Scientist: The target is a ChsH2 rubredoxin-like zinc ribbon domain-containing protein from Nocardioides: MSDALTSHVVIPGAWHLDFRHAAGPAASRFLTTVRDRGVLTASPCPSCGRIRVPPRDFCEECFVPTSDDWPDVGPRAVVEAATIGYTSFPGYPEPPYALVYARPEGADTAIGNLLQGIDLSDYHVALERMHIGAAVTAVFGDERSGLVTDFHWALAD

The starting design is a 66-residue minibinder: MDPDVLRKLKEMFRQFFLFMGIRKLENVIIDGKRYDLEYVPKEPGEEDPDEDPDIPDYKLEIRELN

Predicted starting complex, target first:
């Protein structure tokens, strides 16, 4: 059983596998779809029609399973929350880093990720650029491994 | 706190915790107000009415800042 070692063992990133495992099957399917197709997907509730990203297996408001047919959403999105991180974590960029919670076109909820491509040296200026309502787009990496870092937000202007 | 704001904060931070391993976020701005968010370890047997089955060992704390 050494074949897993030939598939590029992600030594620093291996610690993030515990978080993906804890996220369950819906998160895993979402991340493999990002990996394999370079798109964001969302799960509709068949009862209320609410389209959730990231997808969930169950609509907690209607108490029914969500649809197995997950539409693509985005890649354009609108910022609903933003912050700048100053804490160092393995596998993350050296601080400061921007975190953005944005609602993709076609979805009724928002998904968080790193935002890249702006100057973070003045946090008031950076947060003004990432204000509520700002347009962003998902940018998918060329090499994707099934981690949330396979995509990031970028300002669409 | 507006219930819609609370729902957004809970879901946003749930995603950051689950996908990125972030246990604390500072200075989150939602609707012009500033918040700190943290997943804090539960005491054994502690009840959490908002428990997320994917995060049973932590409770979510949200503080509005001045």
């Amino acid at each position: 059983m050494s074949d897993a070692l030939t598939s590029h063992v992600v030594i620093p990133g291996a610690w993030h596998l515990d978080f993906r495992h804890a996220a369950g099957p819906a998160a895993s399917r979402f991340l493999t779809t990002v990996r394999d197709r370079g798109v964001l997907t969302a799960s509709p509730c068949p009862s209320c029609g609410r389209i959730r990203v990231p997808p969930r297996d169950f609509c907690e408001e209607c108490f029914v399973p969500t649809s197995d047919d997950w539409p693509d959403v985005g890649p354009r999105a609108v910022v609903e929350a933003a912050t700048i991180g100053y804490t160092s974590f393995p596998g993350y960029p050296e601080p400061p880093y921007a975190l953005v919670y944005a609602r993709p076109e076609g979805a009724d909820t928002a998904i968080g990720n790193l935002l890249q491509g702006i100057d973070l040296s003045d946090y008031h200026v950076a947060l003004e650029r990432m204000h509520i309502g700002a347009a962003v787009t998902a940018v998918f990496g060329d090499e994707r491994s099934g981690l949330v870092t396979d995509f990031h937000w970028a300002l669409a202007d | 706190m507006d219930p819609d704001v609370l729902r957004k904060l809970k879901e946003m931070f749930r995603q950051f915790f689950l996908f990125m391993g972030i246990r604390k976020l500072e200075n989150v701005i939602i609707d012009g107000k500033r918040y700190d968010l943290e997943y804090v370890p539960k005491e054994p047997g502690e009840e959490d009415p908002d428990e997320d089955p994917d995060i049973p060992d932590y409770k979510l704390e949200i503080r509005e800042l001045n």

What is the site like?

Colleague: It combines target strands around Thr83, Leu99 and Gly112, loops bearing Pro54, Arg56 and Tyr92, and helical residues such as Phe30 and Tyr123. All structures and binding effects here are computed predictions, not experimental measurements.

Scientist: What does Gln15Arg do in the binder's first helix?

Colleague: The starting design has no reliable placement on the target, so Gln15 has no defined partners. The variant is a poorer predicted binder. Its placement is also uncertain, leaving no contacts to explain why.

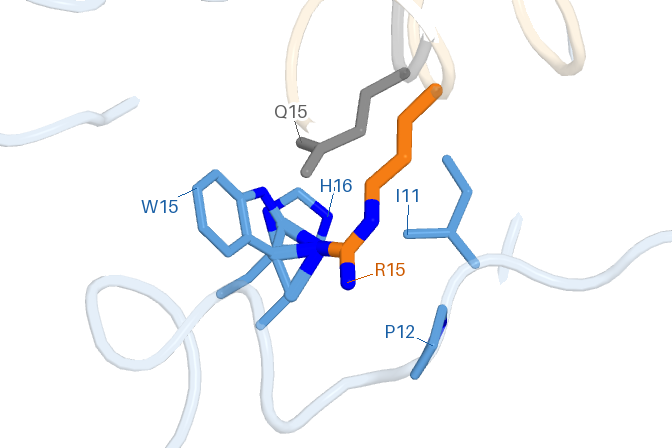
Gln15Arg near target Trp15 and His16, with the old binder overlaid on the new pose; old side chains are gray, new ones orange and target residues blue. These views use one predicted model apiece and draw its polar contacts as dashes; a bond that most other predictions lack is treated as absent in the text.

Scientist: And Met12Tyr/Ile29Met, in that helix and a loop?

Colleague: Neither original residue has dependable contacts. Predicted binding stays about the same, and the binder still finds no convincing position, so the starting design remains the parent sequence.

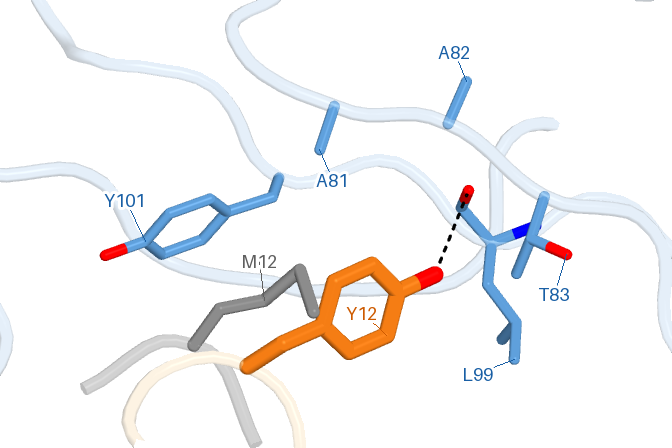
Met12Tyr with target Thr83, Leu99 and Tyr101.

Scientist: What about Phe16Met, also in the helix?

Colleague: Phe16 likewise has no assignable partner. This mutation is expected to help, and it enters the parent sequence. A credible pose appears, with Met16 against target Tyr92. Perhaps the flexible side chain settles more easily than a rigid ring in this background.

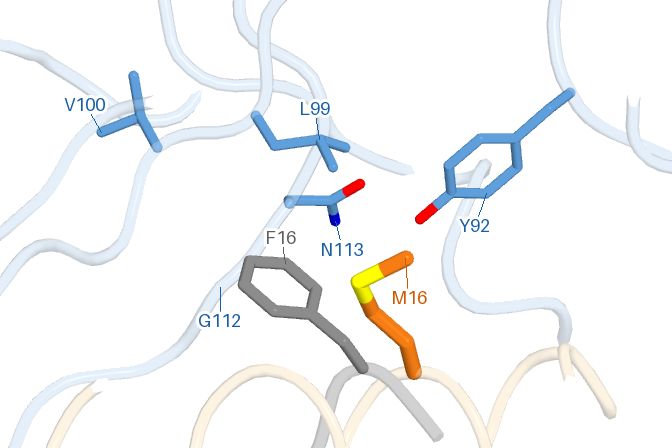
Phe16Met with target Tyr92, Leu99 and Asn113.

Scientist: How does Ile29Glu fare?

Colleague: Binder Ile29 only grazes target Thr83. Little changes in predicted binding, so the parent sequence stands. The pose shifts, and Glu29 lies against target Tyr123 and hydrogen-bonds to it. That gain may be offset by the cost of drawing a charge out of water.

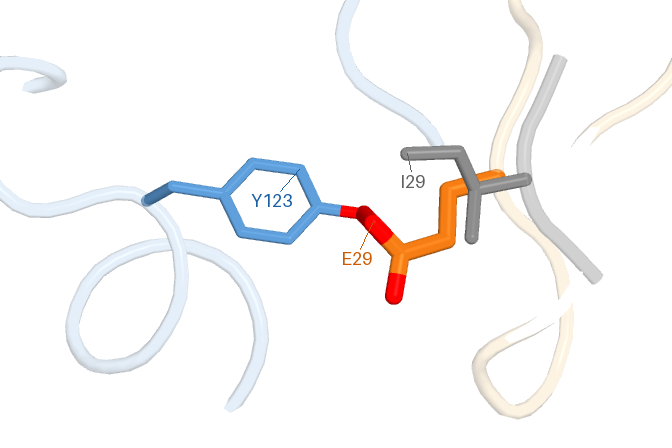
Ile29Glu with target Tyr123.

Scientist: And the loop mutation Arg23Lys?

Colleague: Arg23 just brushes target Leu17. The variant is neither a better nor a poorer predicted binder, and isn't kept. Lys23 meets target His16 in a shifted pose, apparently trading one peripheral contact for another while preserving the charge.

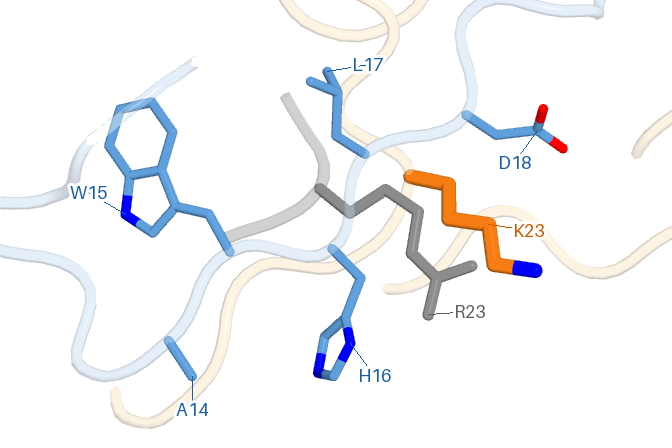
Arg23Lys with target His16, Leu17 and Asp18.

Scientist: What happens with Met16Phe/Glu51Ala?

Colleague: Met16 rests against target Tyr92, while the binder's loop residue Glu51 has no lasting partner. The pair is expected to hurt, and is dropped. The pose becomes unreliable again. That fits undoing the earlier gain at position 16, although Glu51Ala could contribute.

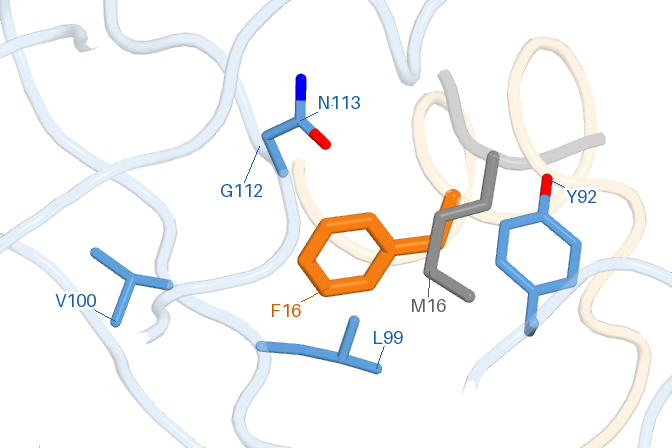
Met16Phe with target Tyr92, Leu99 and Gly112.

Scientist: What about Gln15Asn/Asp52Glu?

Colleague: In the parent sequence, Gln15 contacts target Pro54 and Ile111 and hydrogen-bonds to the backbone of Ala110 and Gly112. Binder Asp52, in a loop, forms a salt bridge with target Arg56. The variant is a much poorer predicted binder, with no trustworthy pose. Both mutations preserve chemistry but alter reach, so either could spoil a polar contact.

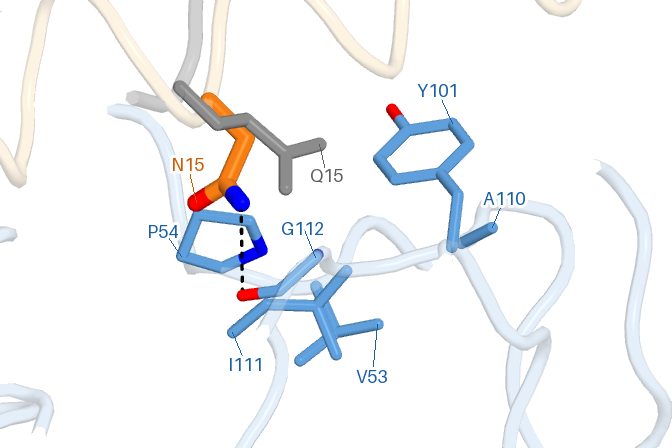
Gln15Asn with target Pro54, Ala110 and Gly112.

Scientist: And Gln15Ile alone?

Colleague: It replaces the same amide that bonds to the target backbone. This is expected to hurt badly, and the binder again loses its defined placement. Isoleucine cannot form side-chain hydrogen bonds, which suggests that hydrophobic contact is no substitute for them here.

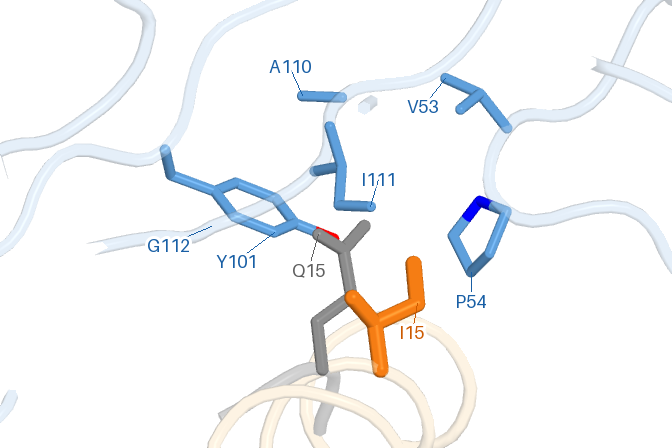
Gln15Ile with target Ala110, Ile111 and Gly112.

Scientist: What does Ile29Pro/Ile30Ala do to that binder loop?

Colleague: Ile29 has its glancing contact with target Thr83, and Ile30 has no consistent partner. The result is a much better predicted binder and becomes the parent sequence. The pose shifts: Pro29 meets target Leu127, while Ala30 stays unengaged. Binder Met16 gains target Gly112 and Asn113, and binder Phe19 gains Ile111, though Gln15 loses its packing with Pro54 and Ile111. An unfavorable approach of binder Arg14 to target Arg56 also disappears. Proline may stiffen the loop and reseat the helix, but neither mutation can take sole credit.

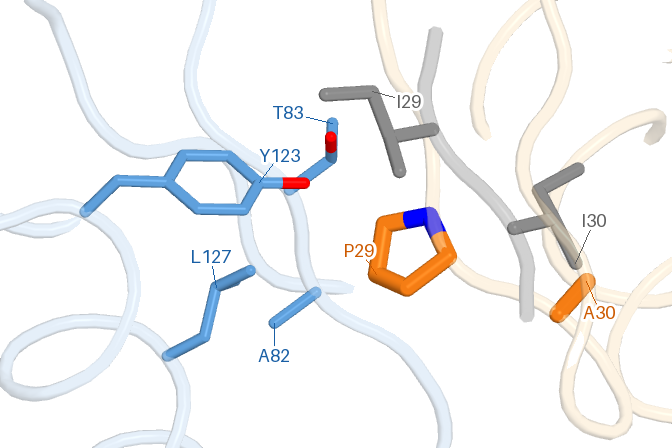
Ile29Pro/Ile30Ala with target Thr83, Tyr123 and Leu127.

Scientist: How about Ile22Ala/Pro29Gly, both in loops?

Colleague: Ile22 lies against target Tyr92 and Leu99, and Pro29 against Leu127. Together the mutations are expected to hurt greatly, so neither is kept. In a shifted pose, Ala22 touches target Phe89 and Gly29 has no steady partner. Binder Lys8 loses its salt bridge to target Glu80, and Met16 leaves Gly112 and Asn113. Less hydrophobic surface and a floppier loop are both plausible causes.

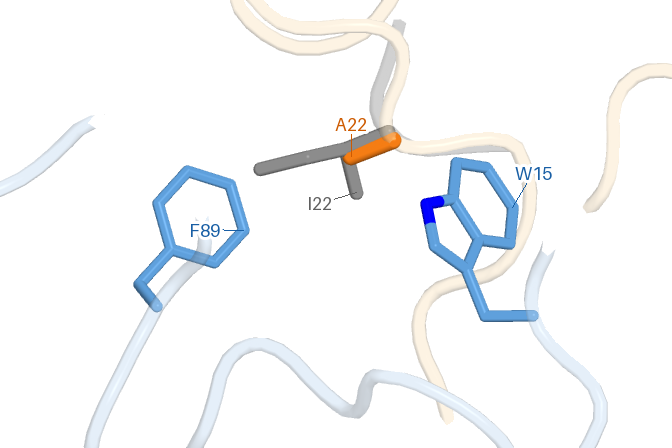
Ile22Ala with target Trp15 and Phe89, the old binder overlaid on the new pose.

Scientist: And Met12Arg/Glu26Asp?

Colleague: Met12 leans on target Tyr101, while Glu26, in the binder's first strand, skims Ile84, Tyr86 and Thr87. Predicted binding is essentially unchanged, and so is the parent sequence. Arg12 keeps Tyr101, adding a backbone hydrogen bond to it and a salt bridge to target Glu80, while Asp26 grazes target Ala14. The whole pose differs, so these contacts probably replace others instead of adding to them.

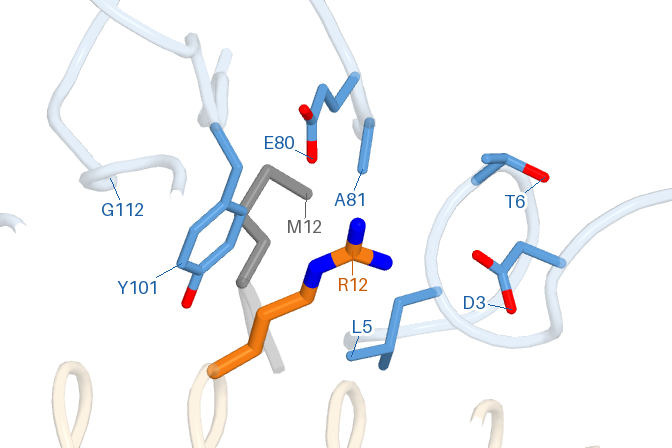
Met12Arg with target Glu80, Ala81 and Tyr101.

Scientist: What if the pair is Glu26Asp/Arg34Met?

Colleague: Glu26 has those same light contacts, and the binder's loop residue Arg34 lies along target Tyr123 and hydrogen-bonds to it. This one is a poorer predicted binder and is set aside. Asp26 only brushes Thr87, and Met34 scarcely reaches Tyr123. Binder Met20 also loses a backbone hydrogen bond with target Tyr92. Losing arginine's bond may matter, though its effect isn't isolated.

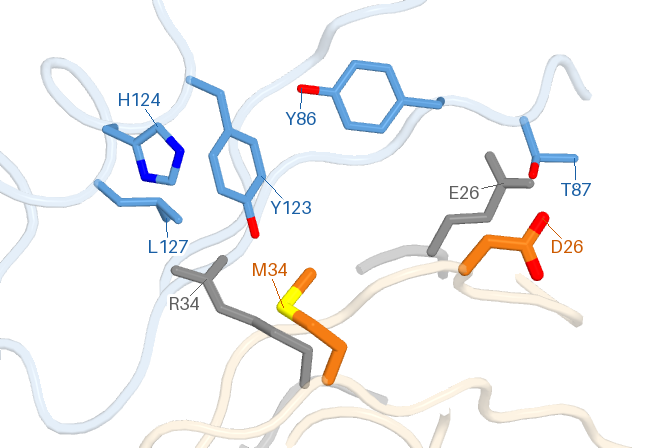
Glu26Asp/Arg34Met with target Tyr86, Thr87 and Tyr123.

Scientist: What comes of Gln15Trp/Pro29Tyr?

Colleague: Gln15 now hydrogen-bonds to the backbone of target Gly112, and Pro29 touches Leu127. The variant is a far poorer predicted binder and goes no further. Trp15 keeps that bond and contacts target Phe30, Pro54, Ile111 and Val148. Tyr29 meets target Ile132 and pairs with Ala82 backbone to backbone. But the pose shifts, separating binder Glu11 from target Tyr101 and bringing like charges together: binder Arg7 near target Arg50, and Glu11 near target Glu60. The bulky rings may displace the binder, at a cost their contacts cannot repay.

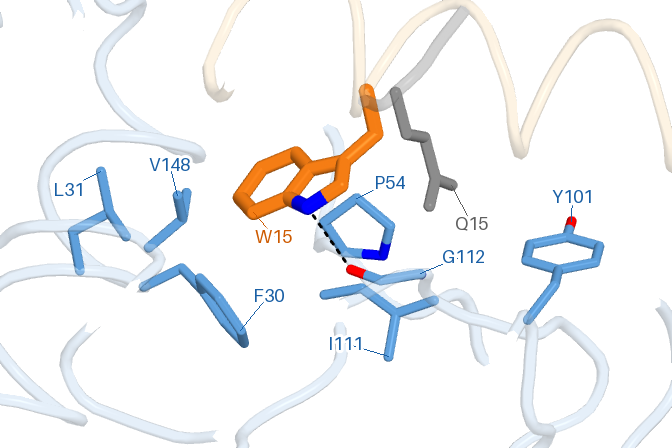
Gln15Trp with target Phe30, Pro54, Gly112 and Val148.

Scientist: What about Met16Phe by itself in the present parent sequence?

Colleague: Met16 sits against target Leu99, Gly112 and Asn113. Here the mutation is expected to help, and it is carried forward. Phe16 keeps those partners. Binder Glu11 trades target Tyr101 for a salt bridge with Arg56, and Gln15 regains Pro54, while binder Phe19 loses Ile111. Methionine was favored before the mutations at 29 and 30, so the reseated helix may now give the ring a surface that suits it.

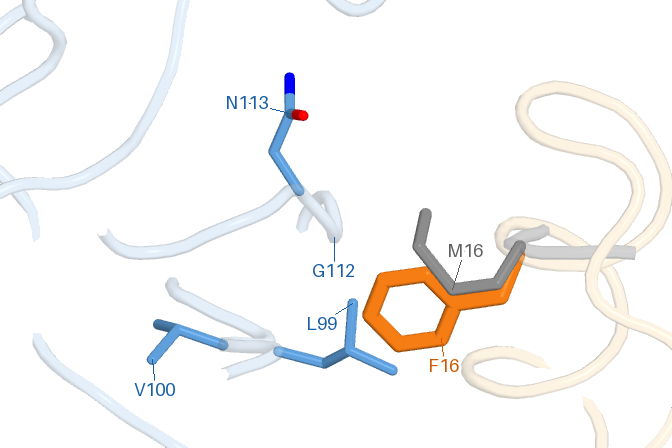
Met16Phe with target Leu99, Gly112 and Asn113.

Scientist: And Phe19Leu/Met20Phe, further along the helix?

Colleague: Binder Phe19 nestles among the target's own Phe19, Ala27, Leu31, Pro54 and Val148, and Met20 touches Leu114. The combination is expected to hurt and isn't adopted. Leu19 reaches only target Trp15 and Val148, although Phe20 spreads across Tyr92, Asn113, Leu114 and Val148. Leucine probably underfills the hydrophobic pocket, and a ring next door may not compensate.

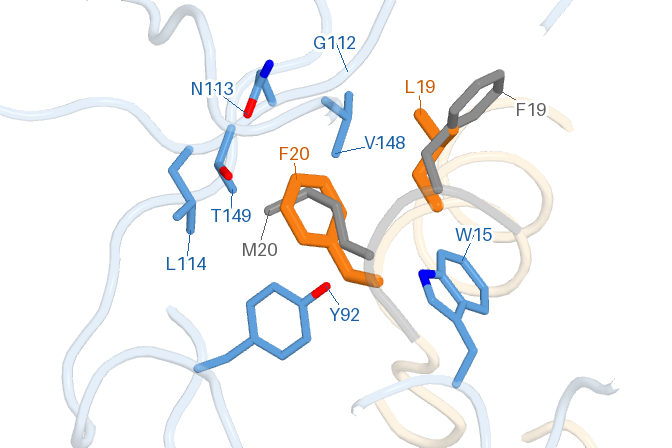
Phe19Leu/Met20Phe with target Trp15, Tyr92, Leu114 and Val148.

Scientist: How does Lys24Ser/Asn27Leu fare in the binder's first strand?

Colleague: Lys24 is marginally in contact with target Thr87, and Asn27 hydrogen-bonds to Tyr123 through side chain and backbone. This variant is a better predicted binder and becomes the parent sequence. Ser24 grazes Thr87 and Phe89, and Leu27 settles against target Thr83. As the pose shifts, binder Leu9 gains target Ala81 and Thr83, and Lys8 packs against Glu80, while the Glu11 salt bridge to Arg56 is lost. Closer packing along this target strand may outweigh the lost polar contacts, though the two mutations aren't separated.

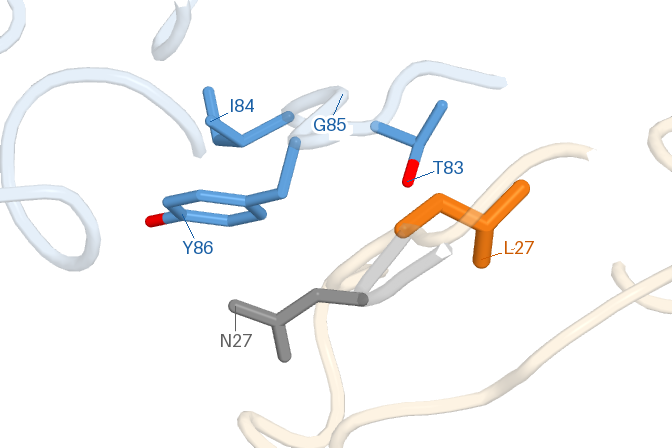
Asn27Leu with target Thr83, Ile84 and Tyr86, the old binder overlaid on the new pose.

Scientist: What about Gln15Phe/Leu27Tyr?

Colleague: Gln15 touches target Pro54 and bonds to the backbone of Ala110 and Gly112, while Leu27 covers Thr83. These mutations are expected to hurt severely, and the parent sequence stays. Phe15 contacts Pro54, Ile111 and Gly112 without hydrogen bonds, and Tyr27 hardly reaches target Ala81. The pose shifts, pulling binder Lys8 and Leu9 from their packing with Glu80 and Ala81. Losing the amide is a likely cause, but the larger residue at 27 may share the blame.

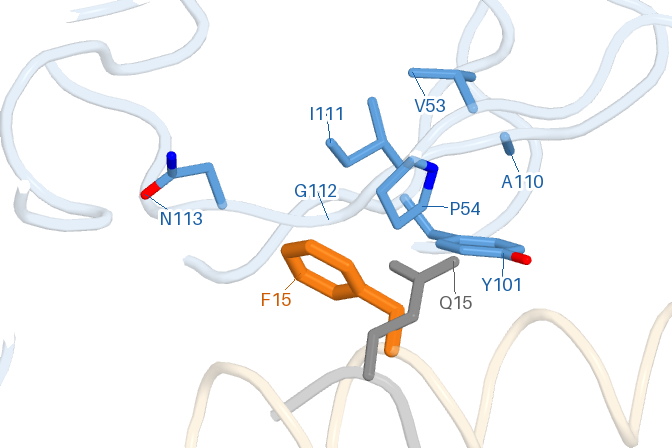
Gln15Phe with target Pro54, Ala110 and Gly112.

Scientist: And Ile22Tyr?

Colleague: Ile22 now rests against target Phe89. The mutation makes no real difference to predicted binding, so isoleucine stays. Tyr22 keeps Phe89 and adds a hydrogen bond to the backbone of target Pro90, which may be worth little if water can satisfy the same groups.

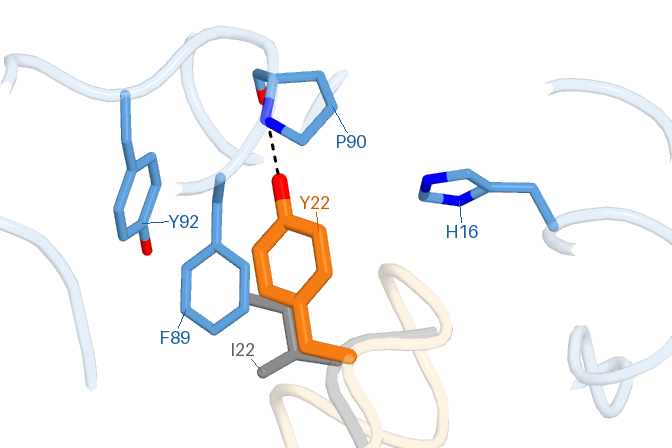
Ile22Tyr with target Phe89, Pro90 and Tyr92.

Scientist: Which design comes out best overall?

Colleague: The one carrying Lys24Ser/Asn27Leu/Ile29Pro/Ile30Ala, with position 16 back at phenylalanine. It is a far better predicted binder than the start, with a confidently modelled interface: MDPDVLRKLKEMFRQFFLFMGIRSLELVPADGKRYDLEYVPKEPGEEDPDEDPDIPDYKLEIRELN

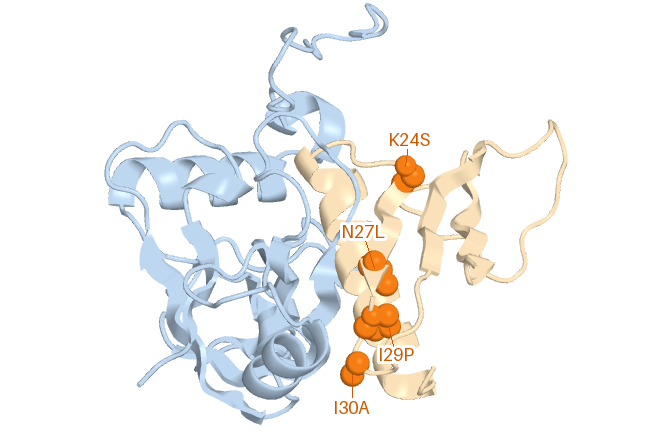
The final complex, with the target pale blue, the binder pale orange and side chains that differ from the start as orange spheres.

Scientist: So what does this target want from a binder?

Colleague: The predictions favor a helix with glutamine at 15, bonding to the backbone of target Ala110 and Gly112, among hydrophobic neighbors. Binder Phe19 occupies the pocket of target Ala27, Phe30, Leu31, Pro54 and Val148. Met12 and Phe16 cover target Leu99 and Gly112, although phenylalanine beats methionine at 16 only in the later background. Charges complement this core, with binder Lys8 paired to target Glu80 and binder Asp54 to Arg56, while binder Arg14 remains uncomfortably near Arg56.

Alongside the helix, they favor a strand whose Glu26 and Val28 bond backbone to backbone with target Tyr86 and Ile84, with binder Leu9 and Leu27 against Thr83. Position 22 accepts isoleucine or tyrosine against target Phe89. Ser24 with Leu27, and Pro29 with Ala30, are supported as pairs.

The predictions argue against replacing Gln15, since every variant that does so fares worse. With less certainty, because the mutations come paired, they also disfavor shrinking binder Phe19 or Ile22, removing Arg34, and putting glycine or tyrosine in place of Pro29. Extra contacts alone are no guide, especially when the binder must move to make them.